# Side-chain swaps in a nanobody directed at a YdhG-like protein

The starting design was a 119-residue nanobody (VHH), modelled against the strands and adjoining loops of a YdhG-like domain-containing protein from Ornithinimicrobiaceae. Every structure and binding effect described here was predicted by computation rather than measured.

Target sequence: MAQGEAVTAYLDSLPPTARERVELIRARVHATAPGLGEKISYGILTFTLDGRTVCYTAGYARHVAVYPLPDVSGDPDLAERMAPYVSGRGTLKFPHGAALPLDLVGDVAAAHLARLRGAGTA

Starting design: EVQLVESGGGVVQPGGSLRLSCAASGFDFDAYWMSWVRQAPGKGPEWVSSILYDGDHTMYADSVKGRFTISRDNSKNTLYLQMNSLRPEDTALYYCAKDDPYEDRFDRSSQGTLVTVSS

Predicted structure:
Amino acid sequence: MAQGEAVTAYLDSLPPTARERVELIRARVHATAPGLGEKISYGILTFTLDGRTVCYTAGYARHVAVYPLPDVSGDPDLAERMAPYVSGRGTLKFPHGAALPLDLVGDVAAAHLARLRGAGTA
Amino acid sequence: EVQLVESGGGVVQPGGSLRLSCAASGFDFDAYWMSWVRQAPGKGPEWVSSILYDGDHTMYADSVKGRFTISRDNSKNTLYLQMNSLRPEDTALYYCAKDDPYEDRFDRSSQGTLVTVSS
């Protein structure tokens, strides 16, 4: 199955609210930088840049999630903004009953991209 | 040094159950995704299941969904796989892997534990 077909199949498998919210996250992540790709990894939607994993998102019955947490050691403001959504050691969890903080999602994606670009320049 | 030691394998009849364990040391266990991978004789490795950080999310290959349950106990640095309703096609060497969510690959760093399902 081609990657675009795999992504479509994943989205089609989701409950309507989860699909809508995953699609919002998907659009916001792509807005952070040109040239991002997609695939399915571990059964969930995966964003890539030049074949390298940027981050993941998944839809569930009562929430959507973004994985993993970005490195925020140099960004205490982003760390504070993420804190209400942190679940465990590595998950951002966004319940369907609350507004989806898309500006935060974009900044999380940007932090992951910055890490990849920093590693690429080193 | 990173060490992963599997146990709990054995010979079991179809329909039987086994519980595998993976004892981890030498790294910050709860900071990593952990996975079970299996390799049947003469075949390449096959991802079975993954579990994130504190066990908050679990993922399964379609071939095992509903029959296998992955879990972890971060206070004991131990990963588990409860395997129910075993089938002959589940026969394989099972090993655990410390997973890098940025790398889509499974490097074997341990000997694994053999599961044989036969009548």

Residues were numbered sequentially along each chain, not by an antibody scheme. The binder surrounded target Tyr42 with Trp33, Trp47, Ser50, Met59, Asp99 and Phe106, and met target Tyr67 with Trp33, Leu52 and His57. Binder Asp28 and Asp30 formed salt bridges with target Arg89. In the binder's CDR3 loop, the backbone of Pro101 hydrogen-bonded to target Tyr56, Tyr102 reached target Thr53, Pro68, His112 and Arg115, and Asp104 paired with target Lys39.

Each trial was made from the best design so far, called the parent, and compared with it.

## Trial 1: D28R

The D28R swap ranked about level with the parent. It replaced a salt bridge to target Arg89 with a positive charge close to that same arginine. Like charges repel, so the tolerance suggested that this salt bridge contributed little, perhaps because water screened the charges. The swap was not kept.

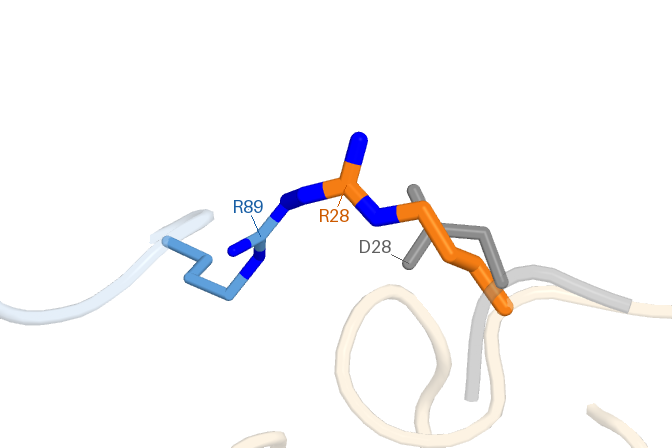
D28R beside target Arg89, with the old side chain in gray, the new one in orange and the target in blue. Here and below, any dashes link polar atoms that lie close in one sampled model; only those that persist from model to model count as bonds in the text.

## Trial 2: D99Q/Y102H

D99Q/Y102H left the ranking essentially unchanged, and the parent stayed. Binder Gln99 touched and hydrogen-bonded to target Tyr42 as the aspartate had, so that interaction did not appear to need a charge. The smaller His102 retained target Pro68 but gave up Thr53, His112 and Arg115. Target Tyr42 also gained a hydrogen bond with the backbone of binder Glu103 and lost contact with binder Ser50.

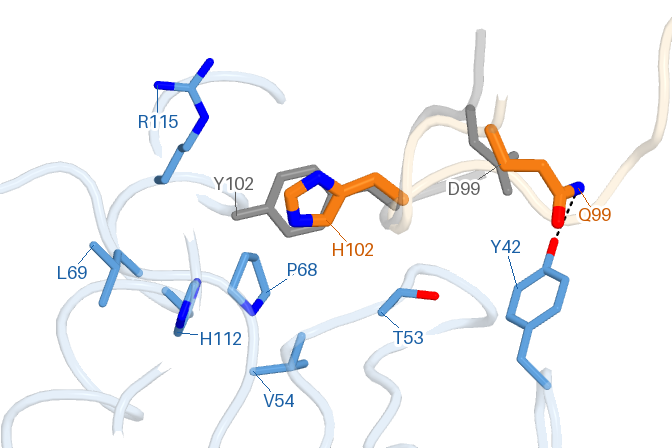
D99Q/Y102H with target residues including Tyr42, Pro68, His112 and Arg115.

## Trial 3: W33F

W33F gave a better predicted binder and was carried forward. Binder Trp33 had lain against target Tyr42, Tyr56 and Tyr67, whereas Phe33 met only Tyr42 and Tyr56. Elsewhere, binder Pro101 settled against target Pro68, and binder Tyr102 hydrogen-bonded to the backbone of target Leu69. The smaller ring may have preserved the useful aromatic contact while letting CDR3 sit more closely.

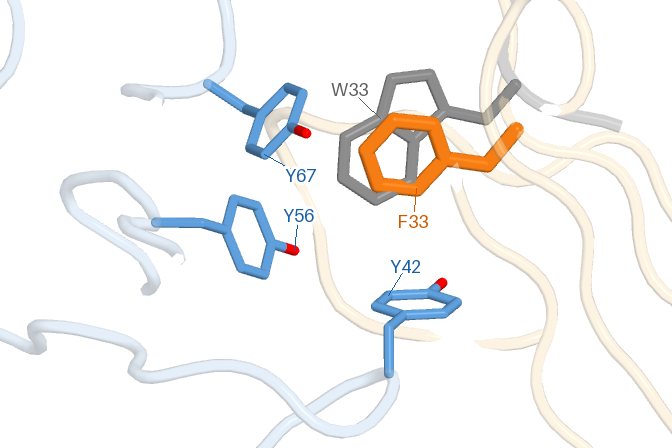
W33F among target Tyr42, Tyr56 and Tyr67.

## Trial 4: Y102L

With Y102L, the design ranked much as the parent did and was not adopted. Leucine still rested on target Pro68 and Arg115, but lost the contact with His112 and the hydrogen bond to Leu69. Binder Pro101 gained contact with target Tyr56, while binder Tyr53 parted from target Arg89 and binder Asp104 lost its salt bridge to target Lys39. An uncharged side chain covering Pro68 seemed sufficient at position 102, aromatic or not.

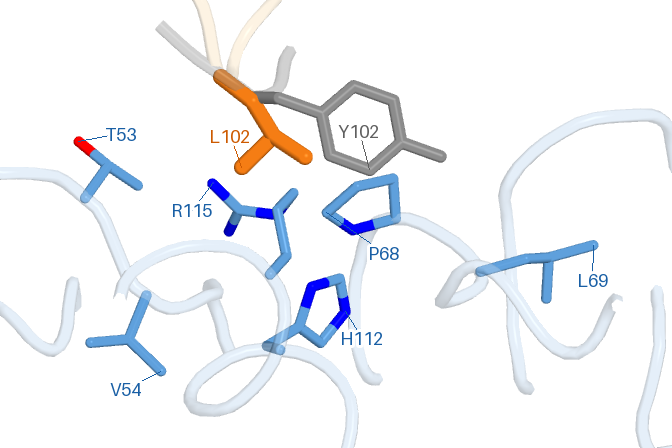
Y102L with target residues including Pro68, Leu69, His112 and Arg115.

## Trial 5: F29V/P101I

F29V/P101I ranked higher, and both swaps passed into the parent. Where binder Pro101 had touched only target Pro68, Ile101 also reached Tyr42 and Tyr56, and its backbone hydrogen-bonded to Tyr56. In the binder's CDR2, Tyr53 gained contact with target Pro68, and Asp54 and His57 formed hydrogen bonds to target Ser87 and His63, respectively. Binder Ser50 left target Tyr42, and binder Tyr102 lost its bond to target Leu69.

A branched hydrocarbon among the target's rings was a plausible source of the gain, since position 29 made no lasting target contact before or after. Neither swap was tested alone, however, and Val29 could have acted through loop shape.

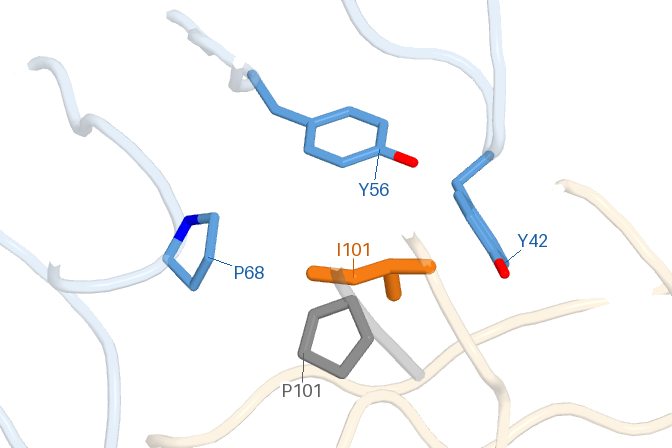
P101I beside target Tyr42, Tyr56 and Pro68.

## Trial 6: Y102E

Y102E produced a far poorer predicted binder and was discarded. Glutamate formed salt bridges with target Arg52 and Arg115 but no longer covered Pro68. Next door, binder Ile101 lost its contact with target Tyr42 and its backbone bond to Tyr56, although binder Phe33 picked up target Ile44. The arginines may have drawn CDR3 away from a seat that mattered more than the new charge pairs.

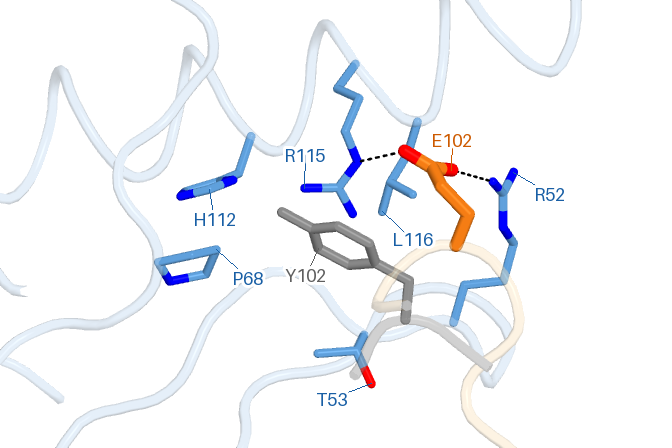
Y102E with target residues including Arg52, Pro68 and Arg115.

## Trial 7: F33V

F33V ranked lower, so Phe33 remained. In this parent the phenylalanine spanned target Tyr42, Tyr56 and Tyr67, but valine reached only Tyr42. The binder shifted, bringing its Ser50 and Leu52 onto target Tyr42 and taking Trp47 off it, and binder Asp30 lost its salt bridge to target Arg89. Taken with W33F, this pointed to a preferred size, with tryptophan apparently too bulky and valine too short.

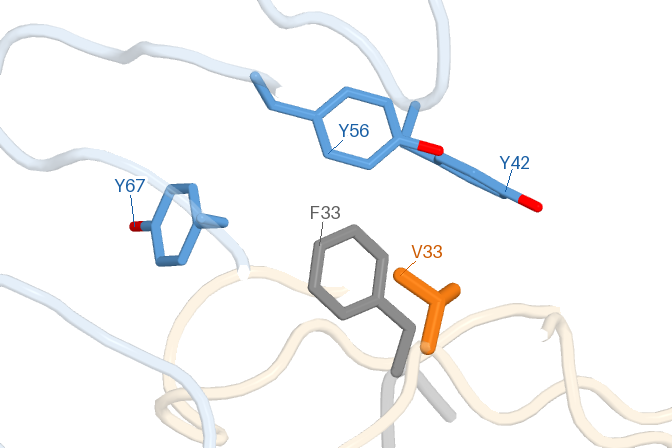
F33V among target Tyr42, Tyr56 and Tyr67.

## Trial 8: F106Y

The F106Y variant was a poorer predicted binder and was set aside. Either ring lay against target Tyr42, and the contact that disappeared was elsewhere, between binder His57 and target Tyr67. The local contacts did not explain the cost of the added hydroxyl.

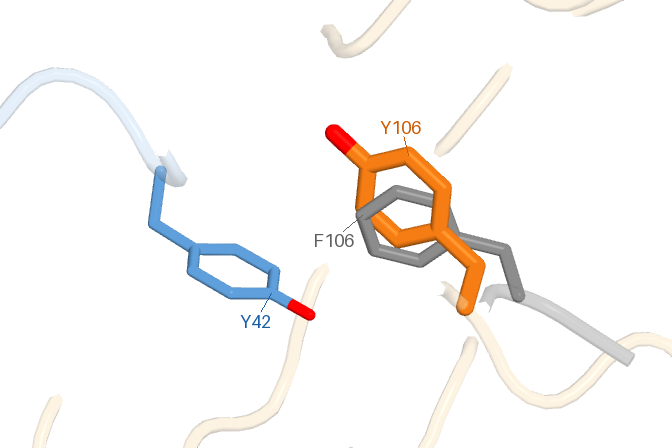
F106Y next to target Tyr42.

## Trial 9: L52F

L52F ranked far lower than the parent and was dropped. Phenylalanine kept leucine's contact with target Tyr67 and extended to Ile44. However, binder His57 lost its hydrogen bond to target Tyr67, and binder Met59 and Ile101 separated from target Tyr60 and Tyr42, respectively. The larger side chain probably crowded an already filled part of the interface.

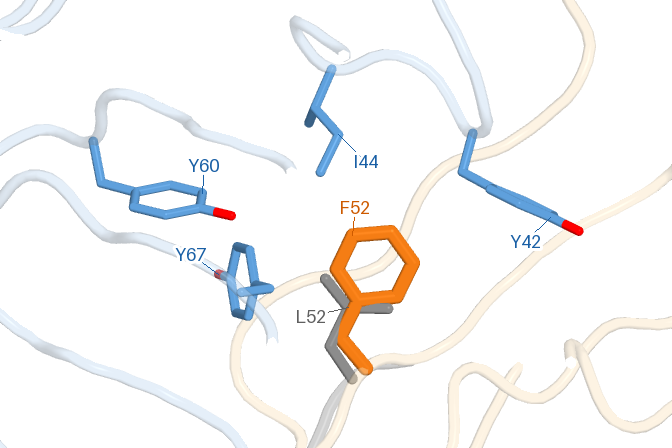
L52F with target Tyr42, Ile44, Tyr60 and Tyr67.

## Trial 10: L52H/D54R

L52H/D54R made a much poorer predicted binder, leaving the parent in place. Binder Leu52 had leaned on target Tyr67, and binder Asp54 had hydrogen-bonded to target Ser87. The variant could not be placed reliably on the target, so its contacts were unknown. A polar ring in a hydrophobic spot or a positive charge near target Lys93 could each have been responsible.

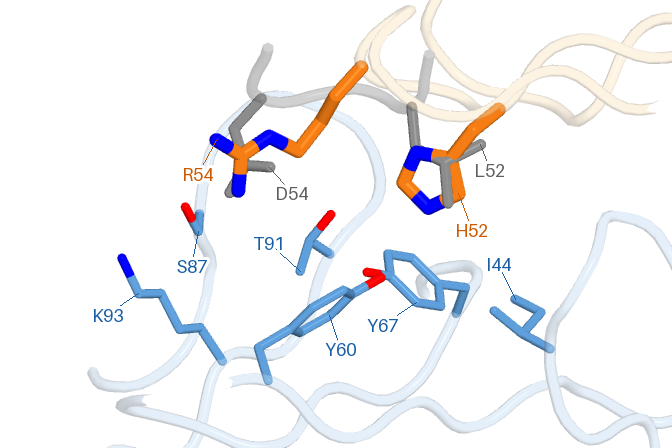
L52H/D54R with target residues including Tyr67, Ser87, Thr91 and Lys93.

## Trial 11: D28T/Y102E

The D28T/Y102E pair ranked far lower and was not retained. Binder Thr28 only grazed target Arg89, where aspartate had made a salt bridge, and Glu102 left target Pro68 and scarcely reached Arg115. Binder Tyr53, Asp54 and His57 also lost interactions, despite gains by Phe33, Ser50 and Asp99. Y102E alone had already caused a large drop, so little could be concluded about threonine.

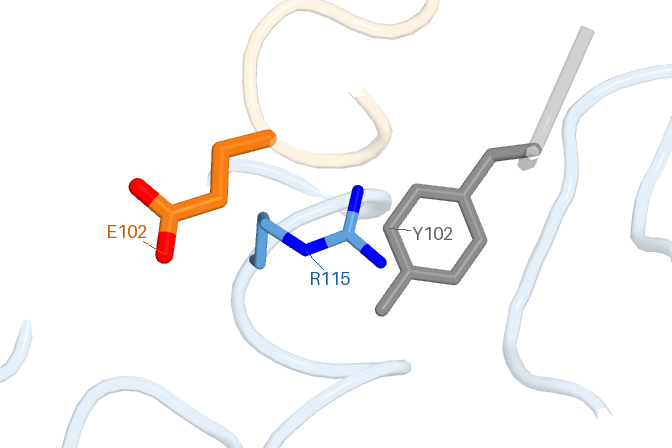
Y102E near target Arg115, with the old binder superimposed on the new pose.

## Trial 12: D30Y

D30Y yielded a far poorer predicted binder, and Asp30 was kept. The aspartate had both rested against target Arg89 and formed a salt bridge with it, whereas tyrosine found no stable partner. Binder Asp28 lost its own bridge to Arg89, and binder Phe33 came away from target Tyr56. Given the tolerance of D28R, Asp30 appeared to be the main anchor for this arginine, although tyrosine's bulk may also have hurt.

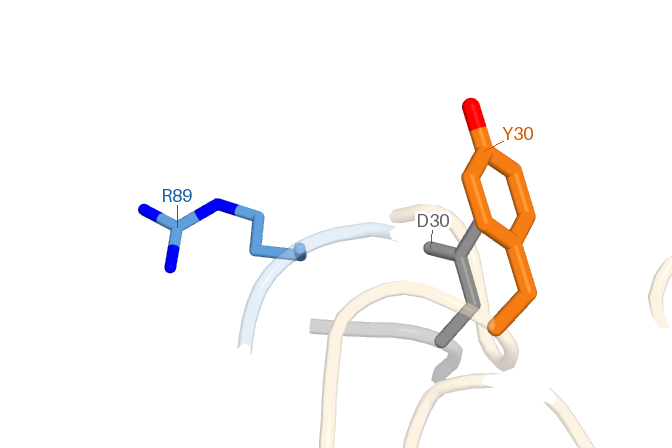
D30Y beside target Arg89.

## Trial 13: A31F/H57L

With A31F/H57L, the design ranked much lower and was discarded. Binder Ala31 had only brushed target Arg89, while binder His57 had nestled against target Tyr60, His63 and Tyr67, hydrogen-bonding to His63 and Tyr67. No dependable arrangement of the new complex emerged. Leucine's side chain cannot make those bonds, which offered one explanation, but crowding by Phe31 could not be excluded.

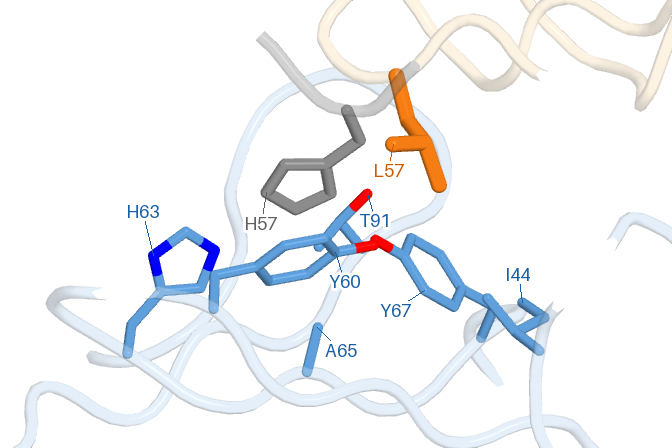
H57L with target residues including Tyr60, His63 and Tyr67.

## Trial 14: D54G/D99G

D54G/D99G was a much poorer predicted binder than the parent, which stood. Binder Gly54 lacked the hydrogen bond to target Ser87, and Gly99 retained only a trace of the contact with target Tyr42. Binder Ile101 lifted off target Tyr42 and Tyr56, and binder His57 traded its hydrogen bond to target His63 for one to Tyr60. Besides removing side chains, the glycines may have loosened their loops, though their separate effects were unresolved.

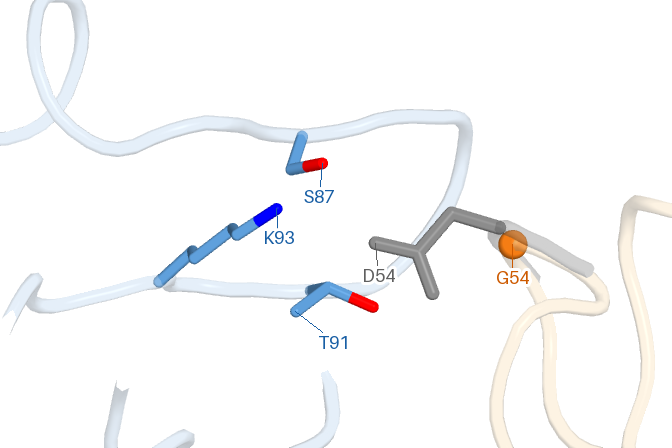
D54G near target Ser87, Thr91 and Lys93.

## Trial 15: I101Y

I101Y ranked far lower, and isoleucine stayed. Tyrosine still met target Tyr56 and Pro68 but lost the Tyr42 contact and the backbone bond to Tyr56. Binder Tyr102 left target Pro68, and binder His57 lost its hydrogen bond to target Tyr67. New contacts by binder Phe33, Ser50 and Asp99 did not compensate. The long, flat side chain seemed ill suited to a space that accommodated isoleucine.

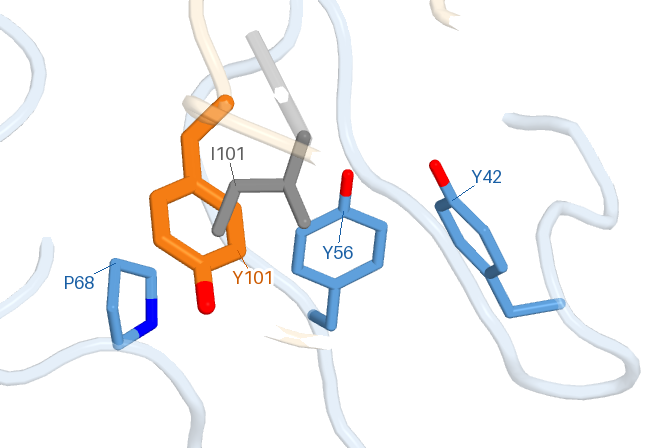
I101Y beside target Tyr42, Tyr56 and Pro68.

## Trial 16: D28P

D28P gave a far better predicted binder and was kept. Proline lay against target Arg89 in place of the salt bridge. Binder Ser50 returned to target Tyr42, and binder Asp54 drew against target Ser87 and gained a hydrogen bond to Thr91. Because reversing the charge at position 28 had made little difference in an earlier parent, the benefit probably came from shape, with proline perhaps holding CDR1 in a favorable conformation.

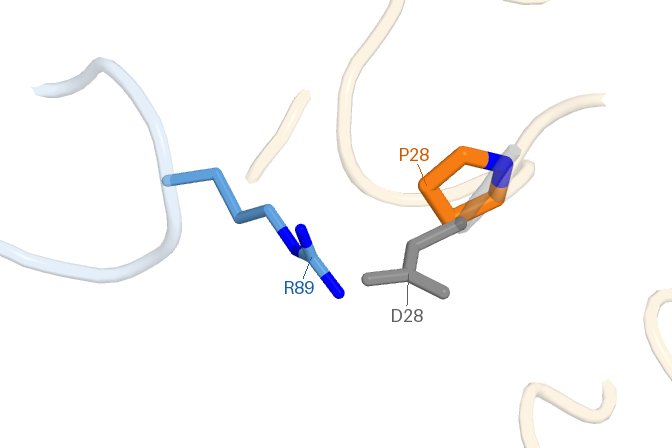
D28P beside target Arg89.

## The final design: D28P/F29V/W33F/P101I

The best design overall carried D28P/F29V/W33F/P101I. It ranked far higher than the starting design, and its interface was predicted with confidence.

Final design: EVQLVESGGGVVQPGGSLRLSCAASGFPVDAYFMSWVRQAPGKGPEWVSSILYDGDHTMYADSVKGRFTISRDNSKNTLYLQMNSLRPEDTALYYCAKDDIYEDRFDRSSQGTLVTVSS

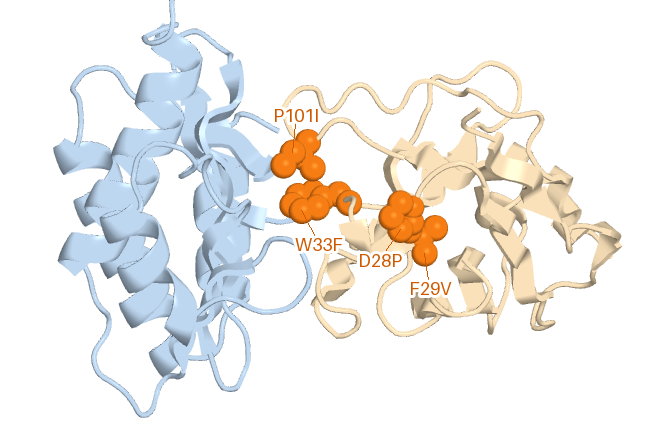
The whole final complex, with the target in pale blue, the binder in pale orange and the D28P/F29V/W33F/P101I side chains as orange spheres.

## What the target wanted from a binder

The predictions favored closely sized hydrophobic side chains against target Tyr42, Tyr56, Tyr67 and Pro68. On the binder, that meant phenylalanine at 33, leucine at 52, phenylalanine at 106 and isoleucine at 101, the last introduced together with Val29. Binder Trp47, Ser50, Met59 and Asp99 completed the enclosure of target Tyr42. Position 102 accepted several uncharged side chains, all of which stayed on target Pro68.

Around this core, the favored design held target Arg89 with a salt bridge from Asp30 and contacts from Pro28, Ala31 and Tyr53. Binder His57 hydrogen-bonded to target His63 and Tyr67, and binder Asp54 engaged target Ser87, Thr91 and Lys93. Both polar residues seemed worth preserving, although they were changed only in paired swaps.

The predictions disfavored extra bulk at binder positions 52 and 101, tryptophan or valine at 33, tyrosine at 30 or 106, glutamate at 102, and glycines at 54 and 99 together. An added salt bridge or a larger ring did not improve predicted binding when it came at the expense of the fit around the target's tyrosines.